Shaping a nanobody against the nucleoid-associated protein JN11_02928

A phenylalanine at the tip of a glycine-rich tail is the most distinctive residue of this site on JN11_02928, a nucleoid-associated protein from Bacteroidota. The site combines that tail with helical surfaces from both ends of the chain, and the binder is a nanobody of 121 residues. All structures and effects on binding described here are computed, and none is measured.

Target sequence: MFDKLMEAQQKAGEVKNRLDAITVTGTAEGGKITVTANGNKVVQSVTIEDAFFKDADKEELEELLAIAINKAMEQADNVSQSEMAAMTKEMFGGMGGLF

Starting nanobody: QVQLVESGGGLVQAGDSLRLSCAASGLTYPIIVMGWFRQAPGREREFVASISRSGSTEYGTDSVKGRFAISRDNAKNTMYLQMNSLKPEDTAVYYCAAFTFSRSFYLTRYWGQGTQVTVSS

Computed backbone of the complex, before any changes:
Amino acid sequence: MFDKLMEAQQKAGEVKNRLDAITVTGTAEGGKITVTANGNKVVQSVTIEDAFFKDADKEELEELLAIAINKAMEQADNVSQSEMAAMTKEMFGGMGGLF
Amino acid sequence: QVQLVESGGGLVQAGDSLRLSCAASGLTYPIIVMGWFRQAPGREREFVASISRSGSTEYGTDSVKGRFAISRDNAKNTMYLQMNSLKPEDTAVYYCAAFTFSRSFYLTRYWGQGTQVTVSS
Repeated sequence: MFDKLMEAQQKAGEVKNRLDAITVTGTAEGGKITVTANGNKVVQSVTIEDAFFKDADKEELEELLAIAINKAMEQADNVSQSEMAAMTKEMFGGMGGLF
Repeated sequence: QVQLVESGGGLVQAGDSLRLSCAASGLTYPIIVMGWFRQAPGREREFVASISRSGSTEYGTDSVKGRFAISRDNAKNTMYLQMNSLKPEDTAVYYCAAFTFSRSFYLTRYWGQGTQVTVSS
């Protein structure tokens, strides 16, 4: 049991490293605002279409940025949970109806 | 936040049975293994039993083998310890423990508050 727990910790570190290399996106306003992040929730870029930037008011832009960021964070969570669930299923067998 | 809540402790007579429960909530990732530890006054905390997600079990000492049975309901995130033929030497605070990964990817052990089991002769 203990040896499997130590191996699981090592493999979780490998998952964390892989997540650094995975890119996720969140968009708002039909893609006129795009946020990219990695699987560990590090924001990599924010892109706002020039025409939309010229026409948007400040509060609208702030709200849409929050939407795009939160969508990117949700995608990062989805990838992280998928990778961790796969690792634990592989190491500890079937997860009996719970996960 | 991961929380473990024990129940089912109490005062019983030697030879009686008790069933302890431990319910887990606030999970980020699936629990890998759950277990029971106990601590009698003036003694170190000792391992009693553990069960993995797949149902593999371990028991800590010969004194609990055959008397105690650990089981797990993964749908409810709850673990049970059936304690039969209780002896005064089983008197202790019983702690639930669970191993799971934190949000930061560290394998972390969580403890419950403990439940008192007292066995009188």

Residues are numbered sequentially along each chain, without an antibody numbering scheme. In the starting model, CDR3 lies against the target's helices, CDR1 meets target L5, Q81, M84 and F92, and CDR2 reaches the tail. Each trial mutates the parent sequence, meaning the best design so far, and is compared with it.

The first trial makes S52->D and R53->K in CDR2, and predicted affinity falls. In the parent, binder S52 only grazes target M1, while R53 hydrogen-bonds to the backbone of target M95 and rests against M95 and F99. Lysine keeps the charge but lacks arginine's broad set of hydrogen-bond donors. That may matter, although the variant cannot be placed reliably on the target.

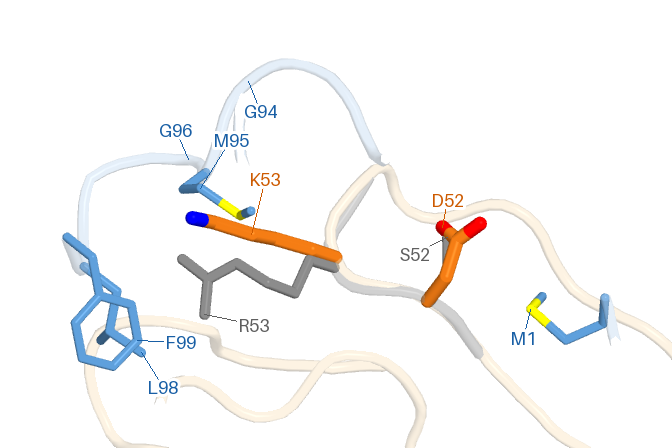
S52->D and R53->K overlaid on the parent's pose near target M1, M95 and F99, with old side chains gray, new ones orange and target residues blue. These views use one predicted model apiece and draw its polar contacts as dashes; the discussion ignores those that don't recur across predictions.

Y29->F in CDR1 with F105->D in CDR3 also scores below the parent sequence. Binder Y29 lies against target Q81 and M84, and F105 covers target K16, L19 and M84. The new binding mode is uncertain, but aspartate plausibly suits this largely nonpolar patch poorly, despite the nearby lysine.

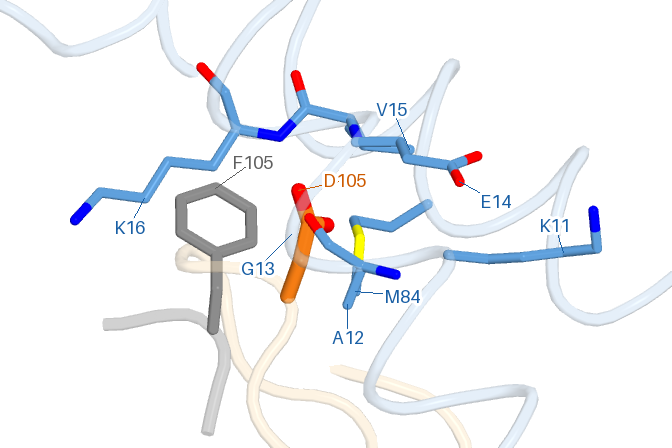
F105->D overlaid on the parent's pose, beside target A12, K16 and M84.

Pairing Y29->F with L107->D in CDR3 gives a predicted loss. Binder L107 ordinarily leans on target L5 and hydrogen-bonds through its backbone to Q9. No dependable pose emerges, so the cost could come from placing a charge against a leucine, from removing the tyrosine hydroxyl, or from both.

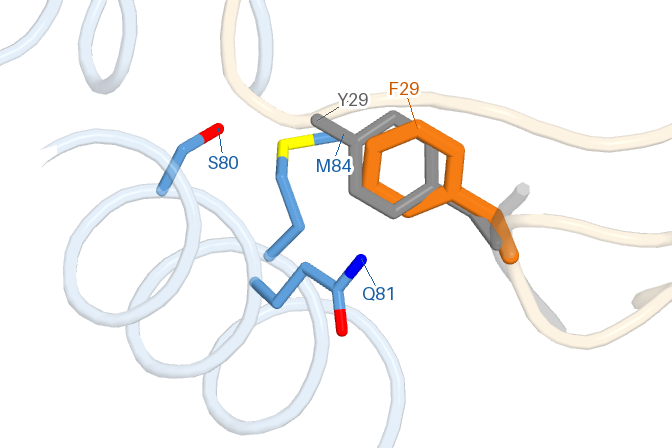
Y29->F overlaid on the parent's pose, beside target S80, Q81 and M84.

With S52->E and S54->G in CDR2, predicted affinity rises sharply. The serines had scarcely met target M1 and F92, respectively. Binder E52 now lies against M1 and forms a salt bridge with target K4, while G54 makes a backbone-to-backbone hydrogen bond with F92. Glutamate's reach and glycine's flexibility may both contribute. Although binder R103 comes close to the like charge of target K41, both mutations enter the parent sequence.

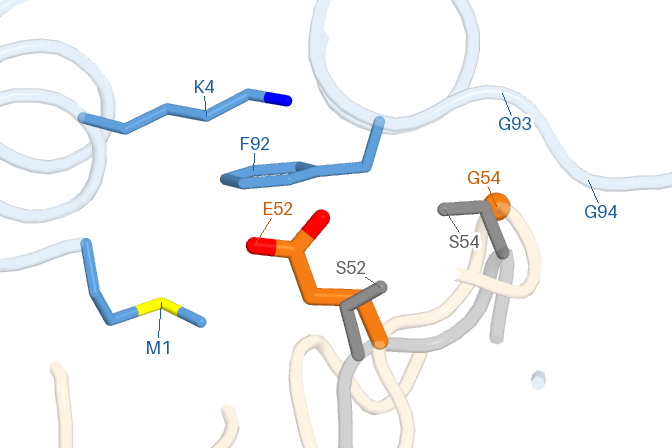
S52->E and S54->G with target M1, K4 and F92.

The next trial, Y29->F with L107->Y, brings a large predicted loss. In the new parent, binder Y29 hydrogen-bonds to target S80, which a phenylalanine side chain cannot do. Tyrosine at binder position 107 may also be too bulky beside target L5. Without a trustworthy pose, both explanations remain tentative.

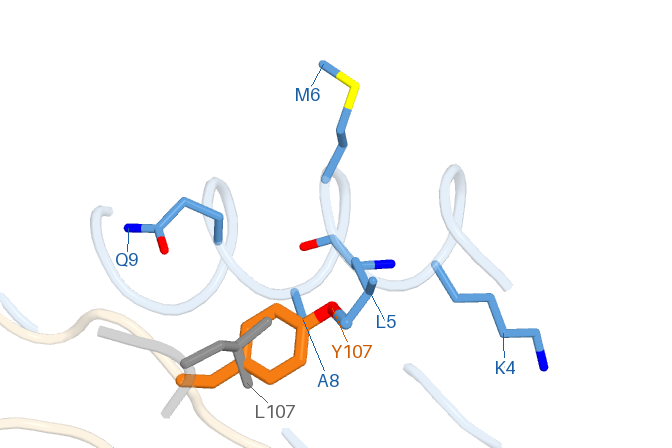
L107->Y with target L5, A8 and Q9.

Together, I32->L in CDR1 and R103->Q and F105->I in CDR3 are expected to enhance affinity. Binder L32 keeps isoleucine's contacts with target T88 and F92 and adds L5. Q103 has no stable partner, but the substitution removes the positive charge near target K41. I105 retains target K16 and M84 while giving up L19 and a backbone hydrogen bond to Q9. Elsewhere, binder A24 gains target F99, E52 trades M1 for F92, and R53 loses F92 and G93. Better packing and less repulsion are plausible causes, though no mutation is isolated, and all three are carried forward.

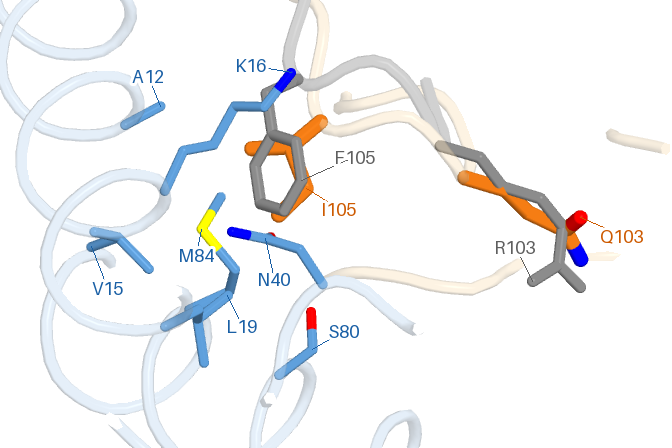
R103->Q and F105->I with target K16, L19 and M84.

Predicted affinity falls steeply when Y29->W and I31->F in CDR1 accompany S50->R in CDR2. In the parent, binder Y29 bonds to target S80, I31 sits against target F99 with its backbone bonded to that of L98, and S50 just brushes M1. Every replacement is larger, which suggests crowding, but the model finds no convincing arrangement.

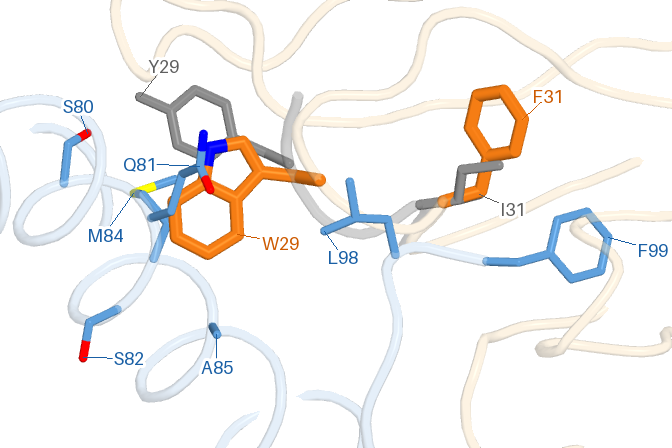
Y29->W and I31->F overlaid on the parent's pose, with target S80, M84, L98 and F99.

G54->R in CDR2, combined with F101->L and Y106->S in CDR3, scores far below the parent sequence. Binder F101 spans target A8, Q9, A12, M84 and M87, and leucine probably fills that space less well. Arginine might disturb the backbone bond from binder G54 to target F92, whereas Y106 has little contact with target Q9 to lose. The variant's placement is unresolved.

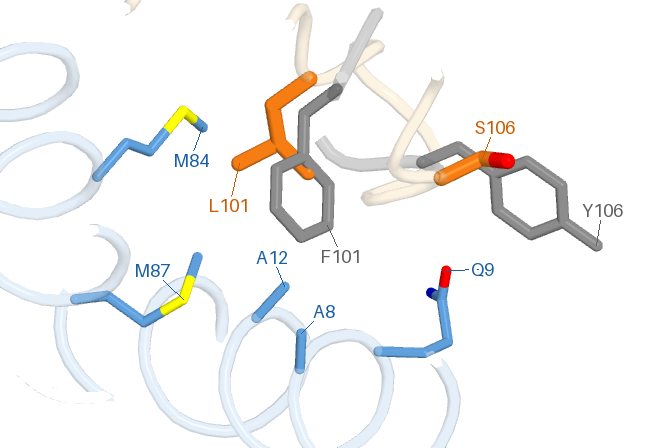
F101->L and Y106->S with target A8, Q9, A12, M84 and M87.

A trial confined to CDR3, with I105->G, Y106->R and T108->S, is expected to reduce affinity greatly. Of the original residues, only binder I105 has substantial contacts, with target K16 and M84; Y106 skims Q9 and T108 has no lasting partner. Glycine removes that nonpolar side chain and may loosen the loop, although no reliable pose confirms this.

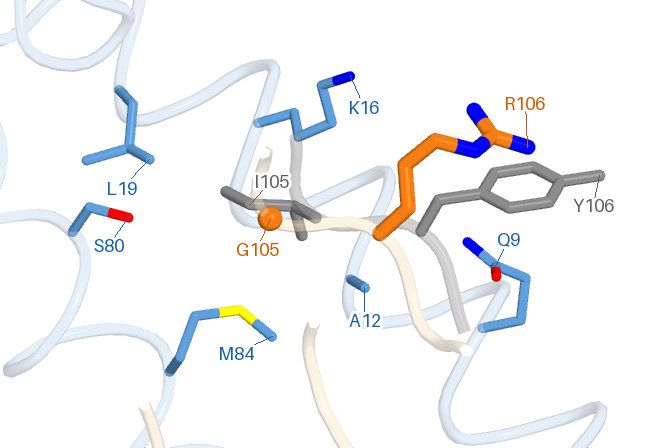
I105->G and Y106->R overlaid on the parent's pose, with target Q9, K16 and M84.

For Y29->F with R53->Y, predicted affinity falls a long way. Binder F29 keeps target M84 and gains T88, but loses Q81 and the hydrogen bond to S80. Binder R53 had bonded to the backbone of target M95, G97, L98 and F99, whereas Y53 simply rests on M95. Binder A24, L27 and I31 also lose contacts with the tail, suggesting that arginine helps hold it against the nanobody.

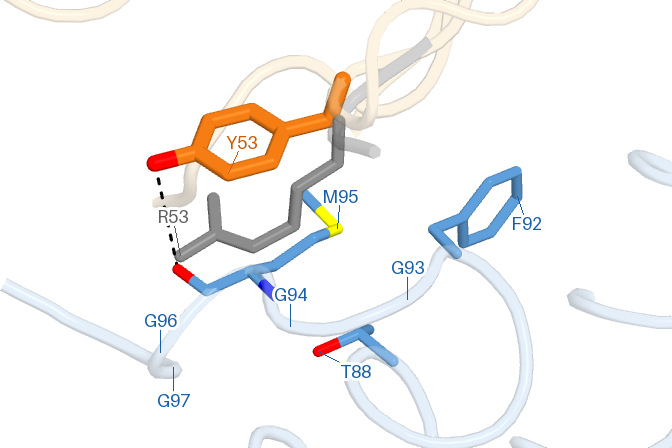
R53->Y with target F92, M95 and G97.

Combining Y29->E, R53->A and L107->I produces a large predicted loss. Glutamate removes the ring from target Q81 and M84, alanine has no side-chain donors for the tail, and isoleucine changes the shape presented to target L5 and Q9. The complex is too uncertain to show which change matters most.

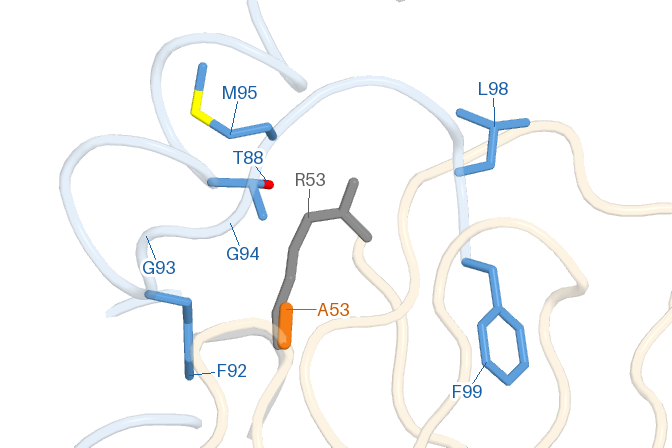
R53->A overlaid on the parent's pose, with target M95, L98 and F99.

I51->D in CDR2 and F99->Y in the binder's CDR3 yield a predicted gain. Position 51 has no consistent target contact before or after, and binder Y99 meets target L5 just as the phenylalanine did, so the local contacts do not explain the result. Further away, binder T28 gains target Q81 and R53 regains F92, while G54 loses its backbone bond to F92. Both mutations join the parent sequence.

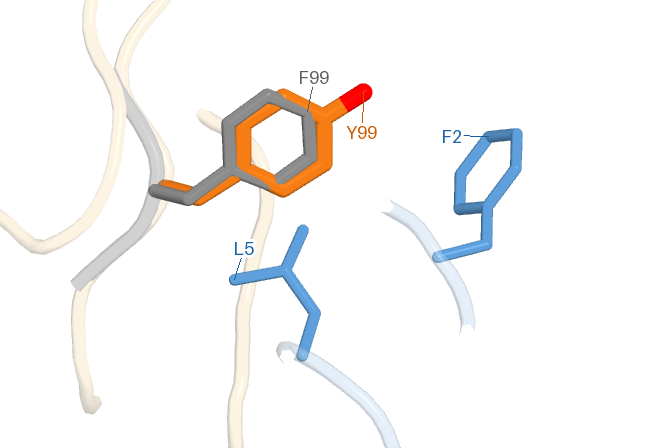
Binder F99->Y with target F2 and L5.

The variant carrying G54->V, F101->W and L107->M scores well below this parent. Binder G54 lies lightly against target F92, G93 and G94, where a branched side chain may not fit. Tryptophan could overfill the space F101 occupies among target A8, A12, M84 and M87, and methionine alters the shape facing L5 and Q9. These are inferences, since the variant has no credible pose.

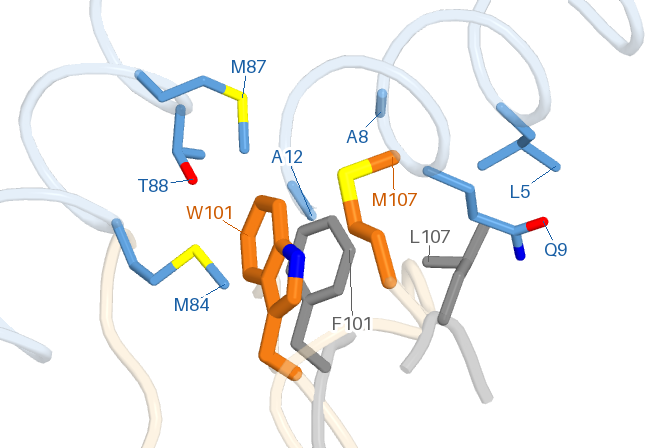
F101->W and L107->M with target L5, A8, A12, M84 and M87.

When Y29->F is joined by S50->T, predicted affinity falls markedly. Binder F29 leaves target S80 and Q81 and settles against M84, T88 and F92, while T50 loses serine's faint contact with M1. Binder T28 also releases target Q81 and L32 releases T88, although L27, P30 and E52 find new contacts. The ring again shifts toward T88, which suggests that the tyrosine hydroxyl helps position CDR1.

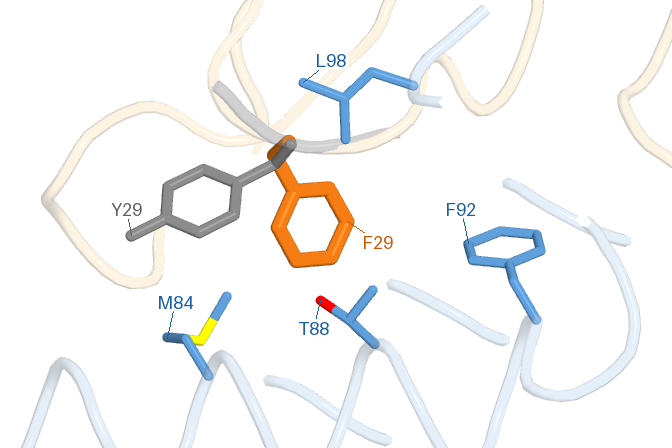
Y29->F with the old binder overlaid on the new pose, beside target M84, T88 and F92.

R53->Y with S54's replacement changed back, G54->S, is expected to reduce affinity substantially. Binder Y53 keeps the contact with target F92 but makes none of arginine's hydrogen bonds to the tail, and S54 only grazes F92. Binder A24, L27 and T28 lose target F99, L98 and Q81, respectively. The tail's release recurs here with Y29 intact, pointing to the missing arginine, though serine may contribute.

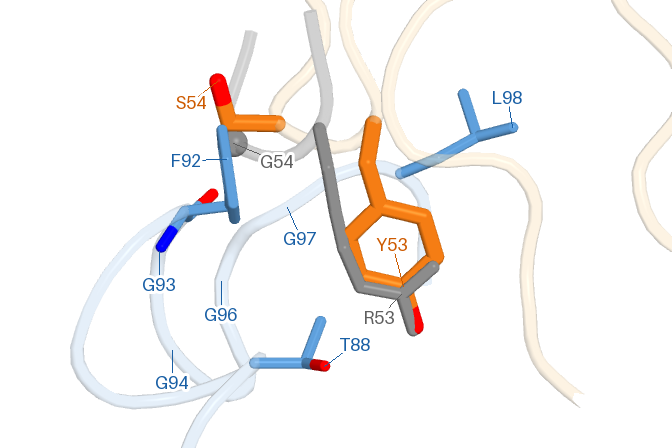
R53->Y and G54->S with target F92, G97 and L98.

T28->V in CDR1 with F101->I in CDR3 leads to a large predicted loss. Binder V28 makes only glancing contact with target Q81, against which threonine had rested. I101 keeps target A12 and M84 but no longer reaches A8 or M87, and binder S104 loses its backbone hydrogen bond to target K16. New contacts from binder L27 and R53 apparently do not compensate for the poorer fit between the helices.

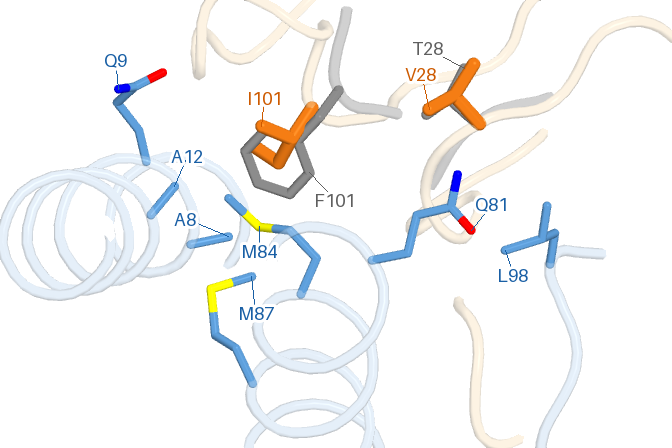
T28->V and F101->I with target A8, A12, Q81, M84 and M87.

The best design overall carries I32->L, I51->D, S52->E, S54->G, F99->Y, R103->Q and F105->I. Its predicted affinity is far above that of the starting nanobody, and its modelled interface is moderately confident.

Final nanobody: QVQLVESGGGLVQAGDSLRLSCAASGLTYPILVMGWFRQAPGREREFVASDERGGSTEYGTDSVKGRFAISRDNAKNTMYLQMNSLKPEDTAVYYCAAYTFSQSIYLTRYWGQGTQVTVSS

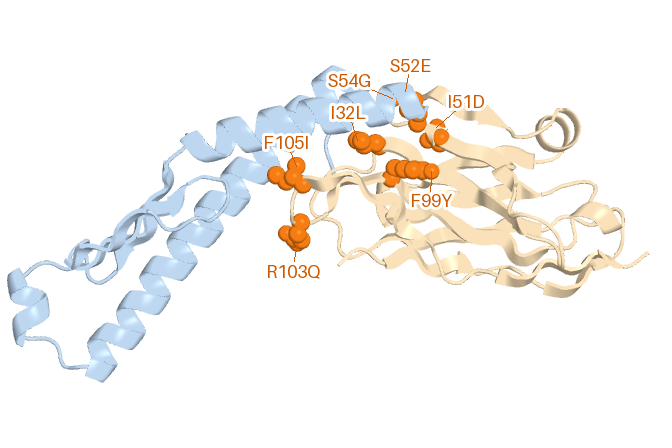
The whole final complex, with the target pale blue, the binder pale orange and side chains that differ from the start as orange spheres.

The predictions favor a binder that covers the target's helices with closely fitting nonpolar side chains. Binder F101 spans target A8, A12, M84 and M87, I105 meets A12, K16 and M84, and L32, Y99 and L107 gather around L5. Polar groups appear useful where they have a partner, as with binder Y29 at target S80 and E52 at target K4. The tail seems to call for arginine at binder position 53 to engage its backbone, with glycine next door at 54. Its terminal residue, target F99, then lies against binder I31 and M34 and the framework residues A24, R72, N74 and N77.

Because mutations are always tested in groups, these preferences are inferences. The predictions argue against replacing binder Y29, R53, F101 or L107, even with similar residues, and against adding a side chain at 54. They also disfavor aspartate or glycine at binder position 105 and, more tentatively, a positive charge at 103 near target K41.